The target is the acetolactate synthase small subunit from Planctomycetota, possibly just one domain of it.

Target sequence: MKHTISGLVKNRPGILAQVVGVFKKCDVNIKSVAVSETDSFDASRLTIVVEGQSKEVRNVTERMRTVRDVLDIDDLSRQEFVDRELALVKVDFSPEEFSQLTQTAEVFGAKVLAMGKKTISFEIVGDEDRVDAFISALNPFGIRSLARSGLVALKRGDEV

Starting binder: GVEEFIESLLKAYKNLVENDPYSIGSLEDPKYREENFQLFINAAAEYLREYAGKSPEEVEEVEKMLREILDKMLEEVLEEYRRRQ

A model of the two together, with the target as the first chain:
Amino acid sequence: MKHTISGLVKNRPGILAQVVGVFKKCDVNIKSVAVSETDSFDASRLTIVVEGQSKEVRNVTERMRTVRDVLDIDDLSRQEFVDRELALVKVDFSPEEFSQLTQTAEVFGAKVLAMGKKTISFEIVGDEDRVDAFISALNPFGIRSLARSGLVALKRGDEV
Amino acid sequence: GVEEFIESLLKAYKNLVENDPYSIGSLEDPKYREENFQLFINAAAEYLREYAGKSPEEVEEVEKMLREILDKMLEEVLEEYRRRQ
């Protein structure tokens, strides 16, 4: 079961290693991590997508709250949130499949970034479900390369 | 068919030039414009030869037509880009 964890941490040396260490000690499988500074220079937001049982995820979030420089941490999976991920996908094509491939990209609103001799590269930006659906739709054509940013997420409404 | 493949190539080209403003400046340079055109024209020529069985003369005729179409499409996008400057 996937859980989207969001938190605020102080932006100091070693904080990312400390966070990852907590997840390692709890034996929680991390699917993605995104960490960047906020509009406040001294704080960073992290978004961590994990796969595990609710008990395991609760254990990791409880341990994270005990870390001094973790300012806030929440499991967003049971509340309203917005999320986005960017993916770059390089796809093989044959002439017979090209028309179907480009129609699929059009339906998803993907942008064409480049074309090689036998490949075409797309950008997709969307929530996790949309990005996953696009990648799944492209699999039959042959994905040569895939690069994903990792998910970023915020609570809906006025909460931080 | 041939028409459907060519239409898809033109759509892909249009998407590329319209949605990547950093590429647009490079495409004013004739060398990079030609290299970019060649990727799309070569894909069409290969399809015509290998899958549609067209003669070398037919392929050359379509290549000339495609170059004119791509040039018009690019010039329209470049004119819009210049107006926004």

Every structure and outcome here is a computed prediction, and none comes from an experiment.

## Design 1: S8Q, L16A

What do S8Q and L16A do in the binder's first helix?

Result: The pair scores below the starting design, which remains the running best. Neither has a reliable placement on the target, so contacts cannot explain the drop.

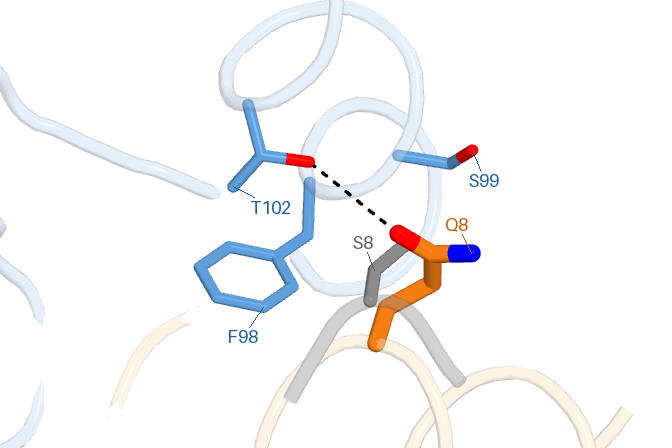
S8Q near the target's Phe98, Ser99 and Thr102, with the old side chain gray, the new one orange and target residues blue. Dashes in these pictures mark polar contacts in a single prediction; the description keeps to bonds found in a majority of the models.

## Design 2: L16F, L39I, F40W

How does the binder fare with L16F in helix 1, plus L39I and F40W in helix 2?

Result: Predicted affinity increases, making this the running best. The binder now docks convincingly: Phe16 lies against the target's Val112 and Leu113, Ile39 against Met115 and Gly116, and Trp40 against Met115. Larger aromatic rings plausibly cover this hydrophobic strand better, though the credit belongs to the mutations as a group.

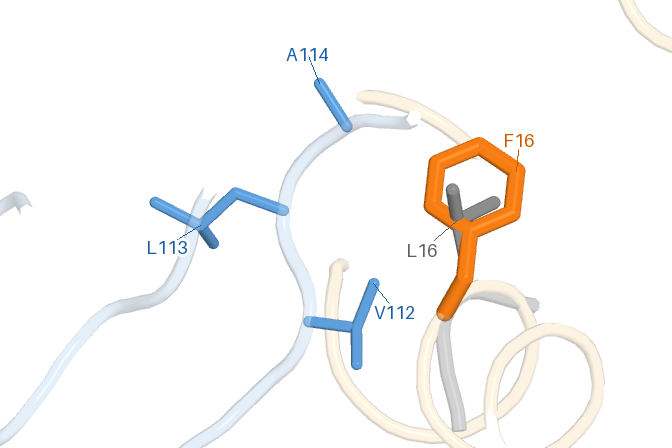
L16F beside the target's Val112, Leu113 and Ala114.

## Design 3: E4N, F5M, L9E

What follows from E4N, F5M and L9E, early in helix 1?

Result: The design ranks far lower. No dependable binding position remains. Previously, the binder's Glu4 hydrogen-bonded to target Ser99 through a backbone atom, Phe5 touched target Pro95, and both Phe5 and Leu9 met target Phe98. Placing charged Glu9 against that nonpolar ring is a plausible cause.

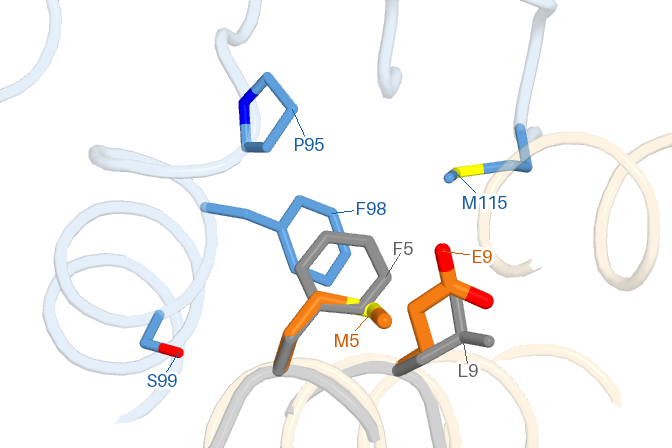
F5M and L9E overlaid on the earlier pose, near the target's Pro95, Phe98, Ser99 and Met115.

## Design 4: Y47F, Y51L

What happens when Y47F and Y51L replace the tyrosines of helix 2?

Result: The swap is predicted to be harmless, but is not kept. Both binder positions still touch target Pro95, and Leu51 also reaches Glu96. Elsewhere, the binder's Glu4 shifts its hydrogen bond from target Ser99 to Gln103. The tyrosine hydroxyls seem dispensable.

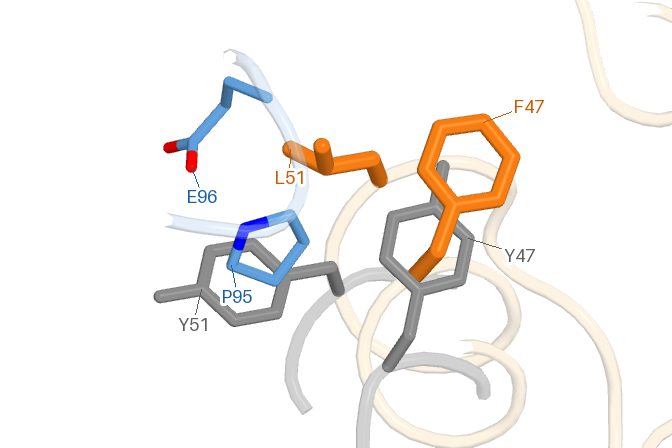
Y51L and Y47F beside the target's Pro95 and Glu96.

## Design 5: F5S, L9M, Y51F

How do F5S and L9M in helix 1 combine with Y51F in helix 2?

Result: They are predicted to weaken binding. The binder's placement becomes uncertain. The old residues covered the target's Pro95 and Phe98, and small, polar Ser5 probably cannot replace a phenyl ring there, although the other mutations may contribute.

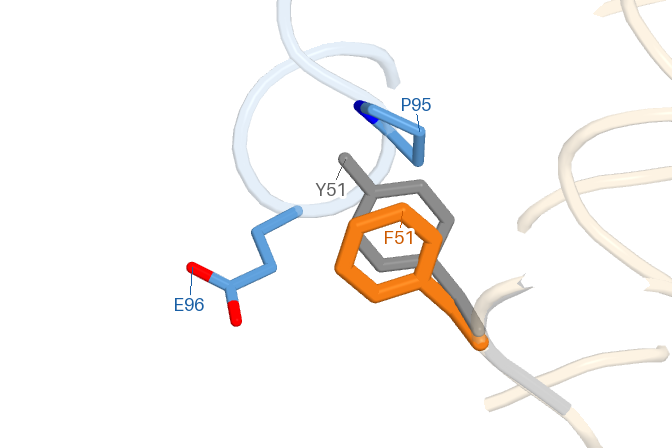
Y51F overlaid on the earlier pose, beside the target's Pro95 and Glu96.

## Design 6: Y51V

What does Y51V do alone?

Result: It scores above the running best and takes its place. Val51 keeps the contact with target Pro95 and adds Glu96. Helix 1 shifts too: Glu4 leaves target Ser99 and Phe5 leaves Pro95, while Glu4 and Ser8 hydrogen-bond to target Gln103 and Ala12 meets Thr102. The benefit may come from this reseating more than from valine's own contacts.

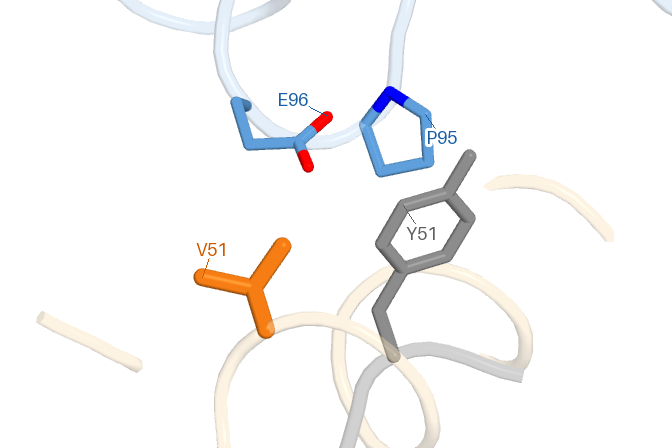
Y51V beside the target's Pro95 and Glu96.

## Design 7: S23D

Does S23D, which adds a negative charge to a binder loop, matter?

Result: Predicted affinity is essentially unchanged, and Ser23 stays. Neither side chain makes lasting contact with the target, which fits the indifference.

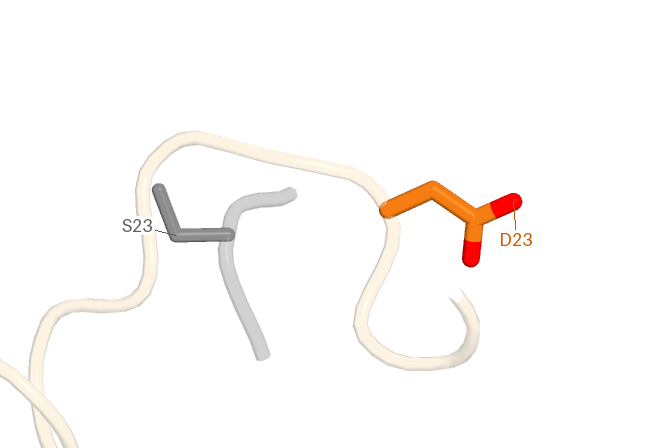
S23D, with the old binder overlaid on the new pose and no target residue close enough to draw.

## Design 8: N15E, F16V, W40F

What comes of N15E and F16V in helix 1, with W40F in helix 2?

Result: Predicted affinity decreases sharply. The binder's Asn15 hydrogen-bonded to the backbone of target Ala110 and Val112, but Glu15 keeps only Val112, perhaps because a carboxylate cannot donate hydrogen bonds as an amide can. Val16 holds target Ala114 but loses Val112 and Leu113, and Phe40 loses Val112 too. The smaller side chains seem to leave the strand poorly covered.

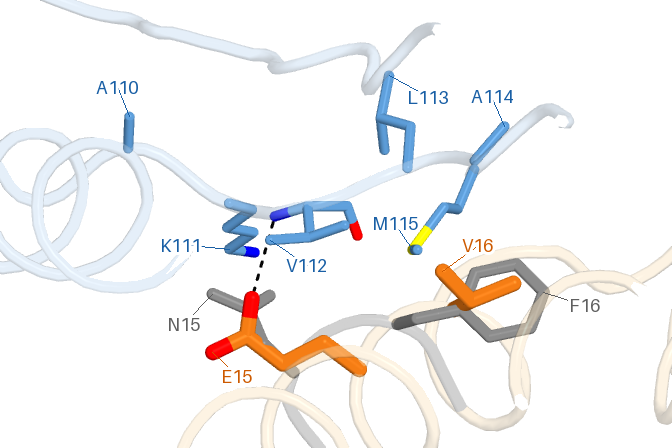
N15E and F16V along the target's Ala110 to Met115.

## Design 9: S8Q, Y47L, E50F

How does S8Q fare alongside Y47L and E50F in helix 2?

Result: The trio is predicted to be very harmful. No clear docking survives. The binder's Ser8 had nestled against target Ser99 and hydrogen-bonded to Gln103, while Tyr47 rested on target Pro95 and Glu50 only grazed it. Longer Gln8 may fit badly, but it is never tested alone.

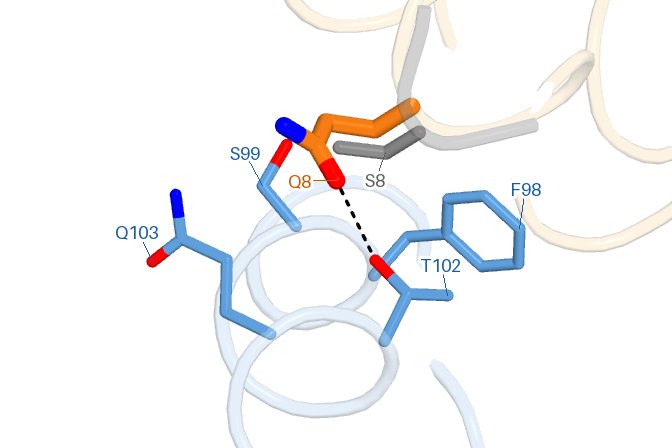
S8Q among the target's Phe98, Ser99, Thr102 and Gln103.

## Design 10: K11R, N19S

What is the effect of K11R and N19S in helix 1?

Result: The pair is predicted to strengthen binding and becomes the running best. Arg11 preserves Lys11's salt bridge to target Glu106. Ser19 touches target Lys111, as Asn19 did, and adds a hydrogen bond to the Val112 backbone. That bond could explain the gain, as could arginine's broader charged group.

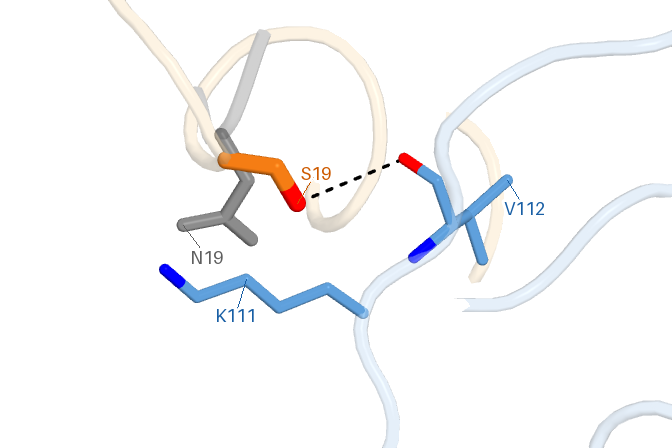
N19S beside the target's Lys111 and Val112.

## Design 11: A12W, N15Y, E46Q

Where do A12W and N15Y in helix 1, with E46Q in helix 2, leave the binder?

Result: It scores far below the running best. The model no longer places it reliably. The binder's Ala12 sat against target Thr102, and its Asn15 bonded to the target backbone, so large rings may crowd both sites. Neutral Gln46 also cannot form Glu46's salt bridge to target Lys118.

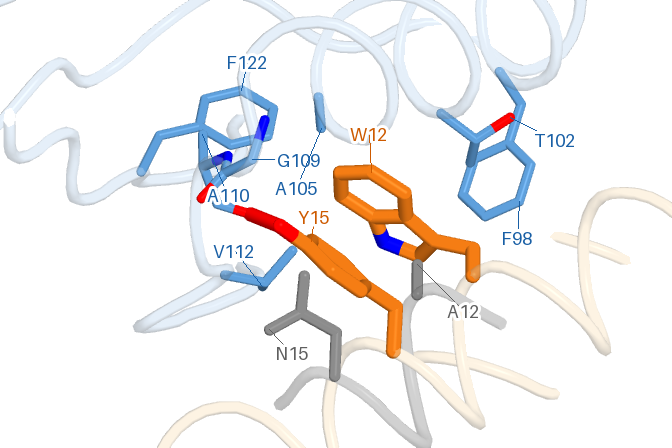
A12W and N15Y near target residues including Phe98, Thr102, Ala110 and Val112.

## Design 12: S8Y, F16Y, E50T

What about S8Y and F16Y in helix 1, with E50T in helix 2?

Result: The design ranks about level with the running best, which stays. The pose differs, however. Tyr8 leaves target Ser99 and Gln103 for Ala105, Glu106 and Gly109, and hydrogen-bonds to the Ala110 backbone. Tyr16 pairs backbone to backbone with target Val112 and trades Leu113 for Met115, while Thr50 makes no lasting contact. This says little about how tyrosines would fit the previous arrangement.

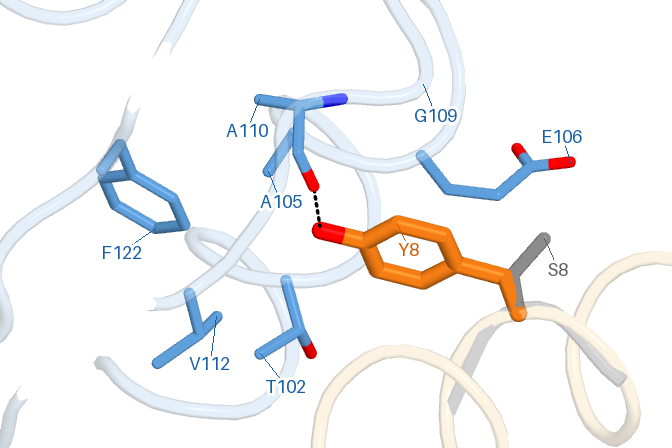
S8Y, with the old binder overlaid on the new pose, near target residues including Ala105, Glu106, Gly109 and Ala110.

## Design 13: L9S, I39T, E46R

How does the binder respond to L9S, I39T and E46R?

Result: Predicted affinity falls steeply. A well-defined complex is lost. Smaller, polar residues replace Leu9, which met target Phe98, and Ile39, which met target Met115 and Gly116. Arg46 also reverses the charge that paired with target Lys118. Any of these could be responsible.

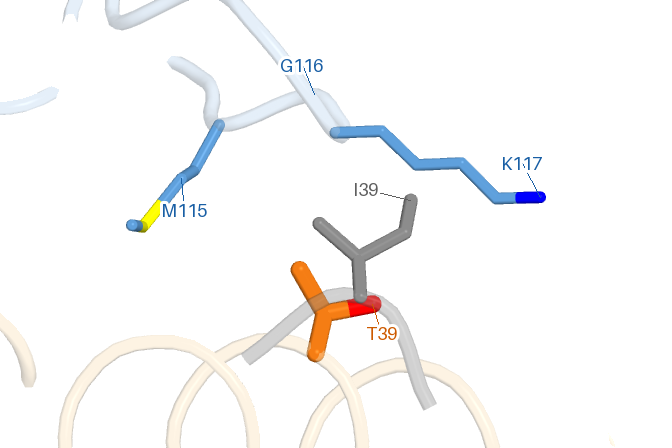
I39T beside the target's Met115, Gly116 and Lys117.

## Design 14: L9Y, F16V, E46R

What if E46R comes with L9Y and F16V instead?

Result: This combination ranks much lower than the running best. Its docking is unresolved. Tyr9 may be too bulky for Leu9's spot against target Phe98, and Val16 too short to span target Val112 to Ala114 as Phe16 did. Arg46 might also repel target Lys118.

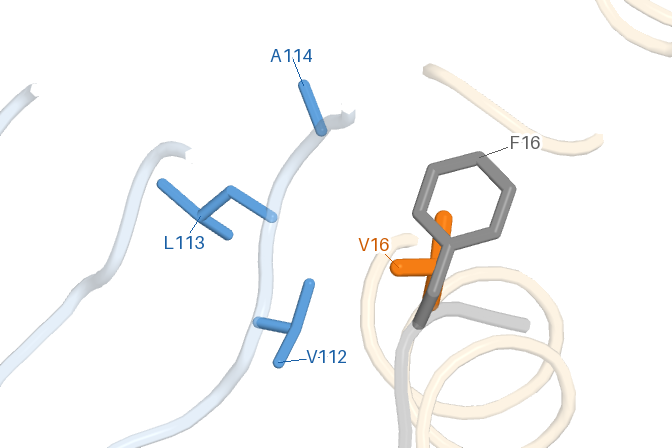
F16V beside the target's Val112, Leu113 and Ala114.

## Design 15: N36Q, A43L, V51Y

What do N36Q, A43L and V51Y do along helix 2?

Result: Together they are predicted to be helpful, giving a new running best. Gln36 hydrogen-bonds to the backbone of target Met115, where shorter Asn36 made no lasting contact. Ala43 only brushed Met115, whereas Leu43 meets the target's Phe93, Pro95 and Phe98, apparently filling a hydrophobic gap. The restored Tyr51 touches target Pro95 and Glu96 as valine did, so valine is not required there.

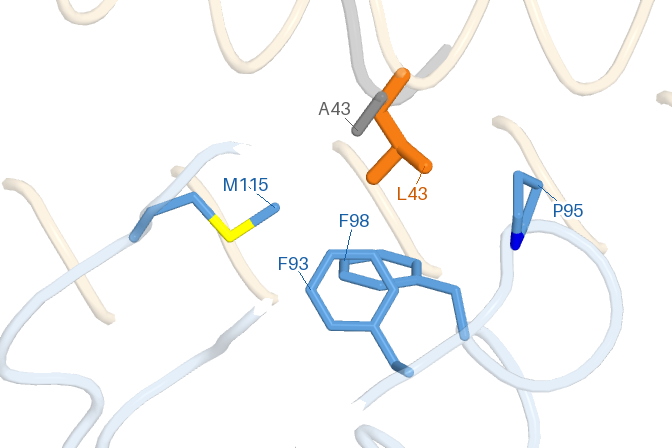
A43L among the target's Phe93, Pro95, Phe98 and Met115.

## Design 16: N15S, F16L, Q36N

How do the smaller side chains of N15S, F16L and Q36N compare?

Result: The design scores below the running best. Ser15 keeps its hydrogen bond to target Val112 but loses Ala110 and Lys111, and Asn36 loses the bond to target Met115. Leu16 touches the same residues as Phe16, so the shortened polar side chains are the more visible suspects.

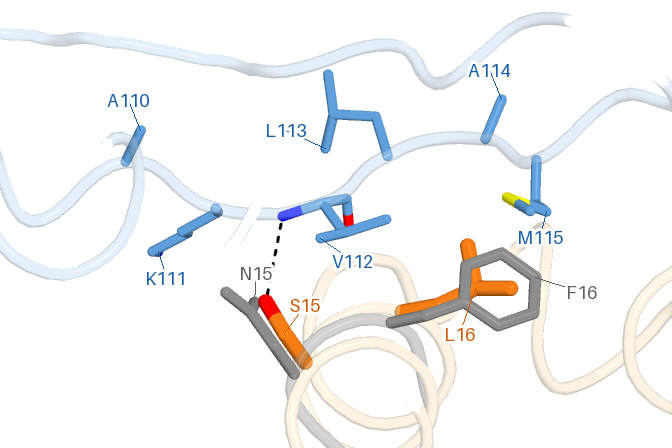
F16L and N15S along the target's Ala110 to Met115.

## Design 17: E50D, V59I, K72E

What changes with E50D in helix 2, plus V59I and K72E in helix 3?

Result: The mutations are predicted to be neutral and are not kept. None of these positions consistently touches the target, before or after.

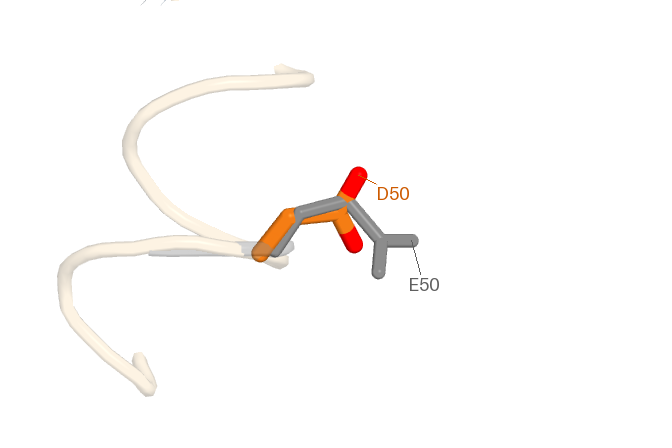
E50D, with no target residue close enough to draw.

## What this target wants

Design 15 is the best overall and ranks far higher than the start. It carries K11R, L16F, N19S, N36Q, L39I, F40W and A43L.

Final binder: GVEEFIESLLRAYKNFVESDPYSIGSLEDPKYREEQFQIWINLAAEYLREYAGKSPEEVEEVEKMLREILDKMLEEVLEEYRRRQ

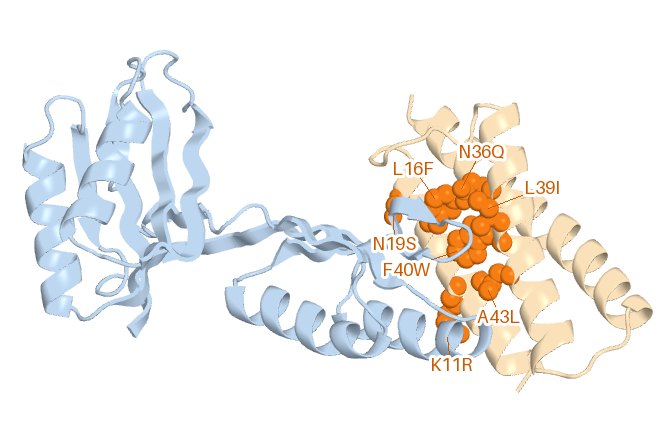
The final complex, with the target pale blue, the binder pale orange and side chains that differ from the start as orange spheres.

The predictions favor hydrophobic coverage of two neighboring target patches. Around Phe98, the binder uses Phe5, Leu9, small Ala12, Trp40 and Leu43. Along the stretch from Val112 to Gly116, it uses aromatic Phe16 and Trp40 with branched Ile39. The binder's Tyr47 and Tyr51 cover target Pro95 and Glu96, with position 51 accepting several sizes.

Polar binder residues are favored where they reach a partner: Glu4 and Ser8 for target Gln103, positive Arg11 for Glu106, and the amides of Asn15 and Gln36 for exposed target backbone. The binder's Ser19 and Glu46 are less certain, since the former's hydrogen bond and the latter's salt bridge are absent from the final model.

Most mutations came in groups, so the cautions are inferences. The predictions argue against polar replacements at binder positions 5, 9 and 39, smaller side chains at 16, 36 and 40, bulky rings at 12 and 15, and a positive charge at 46.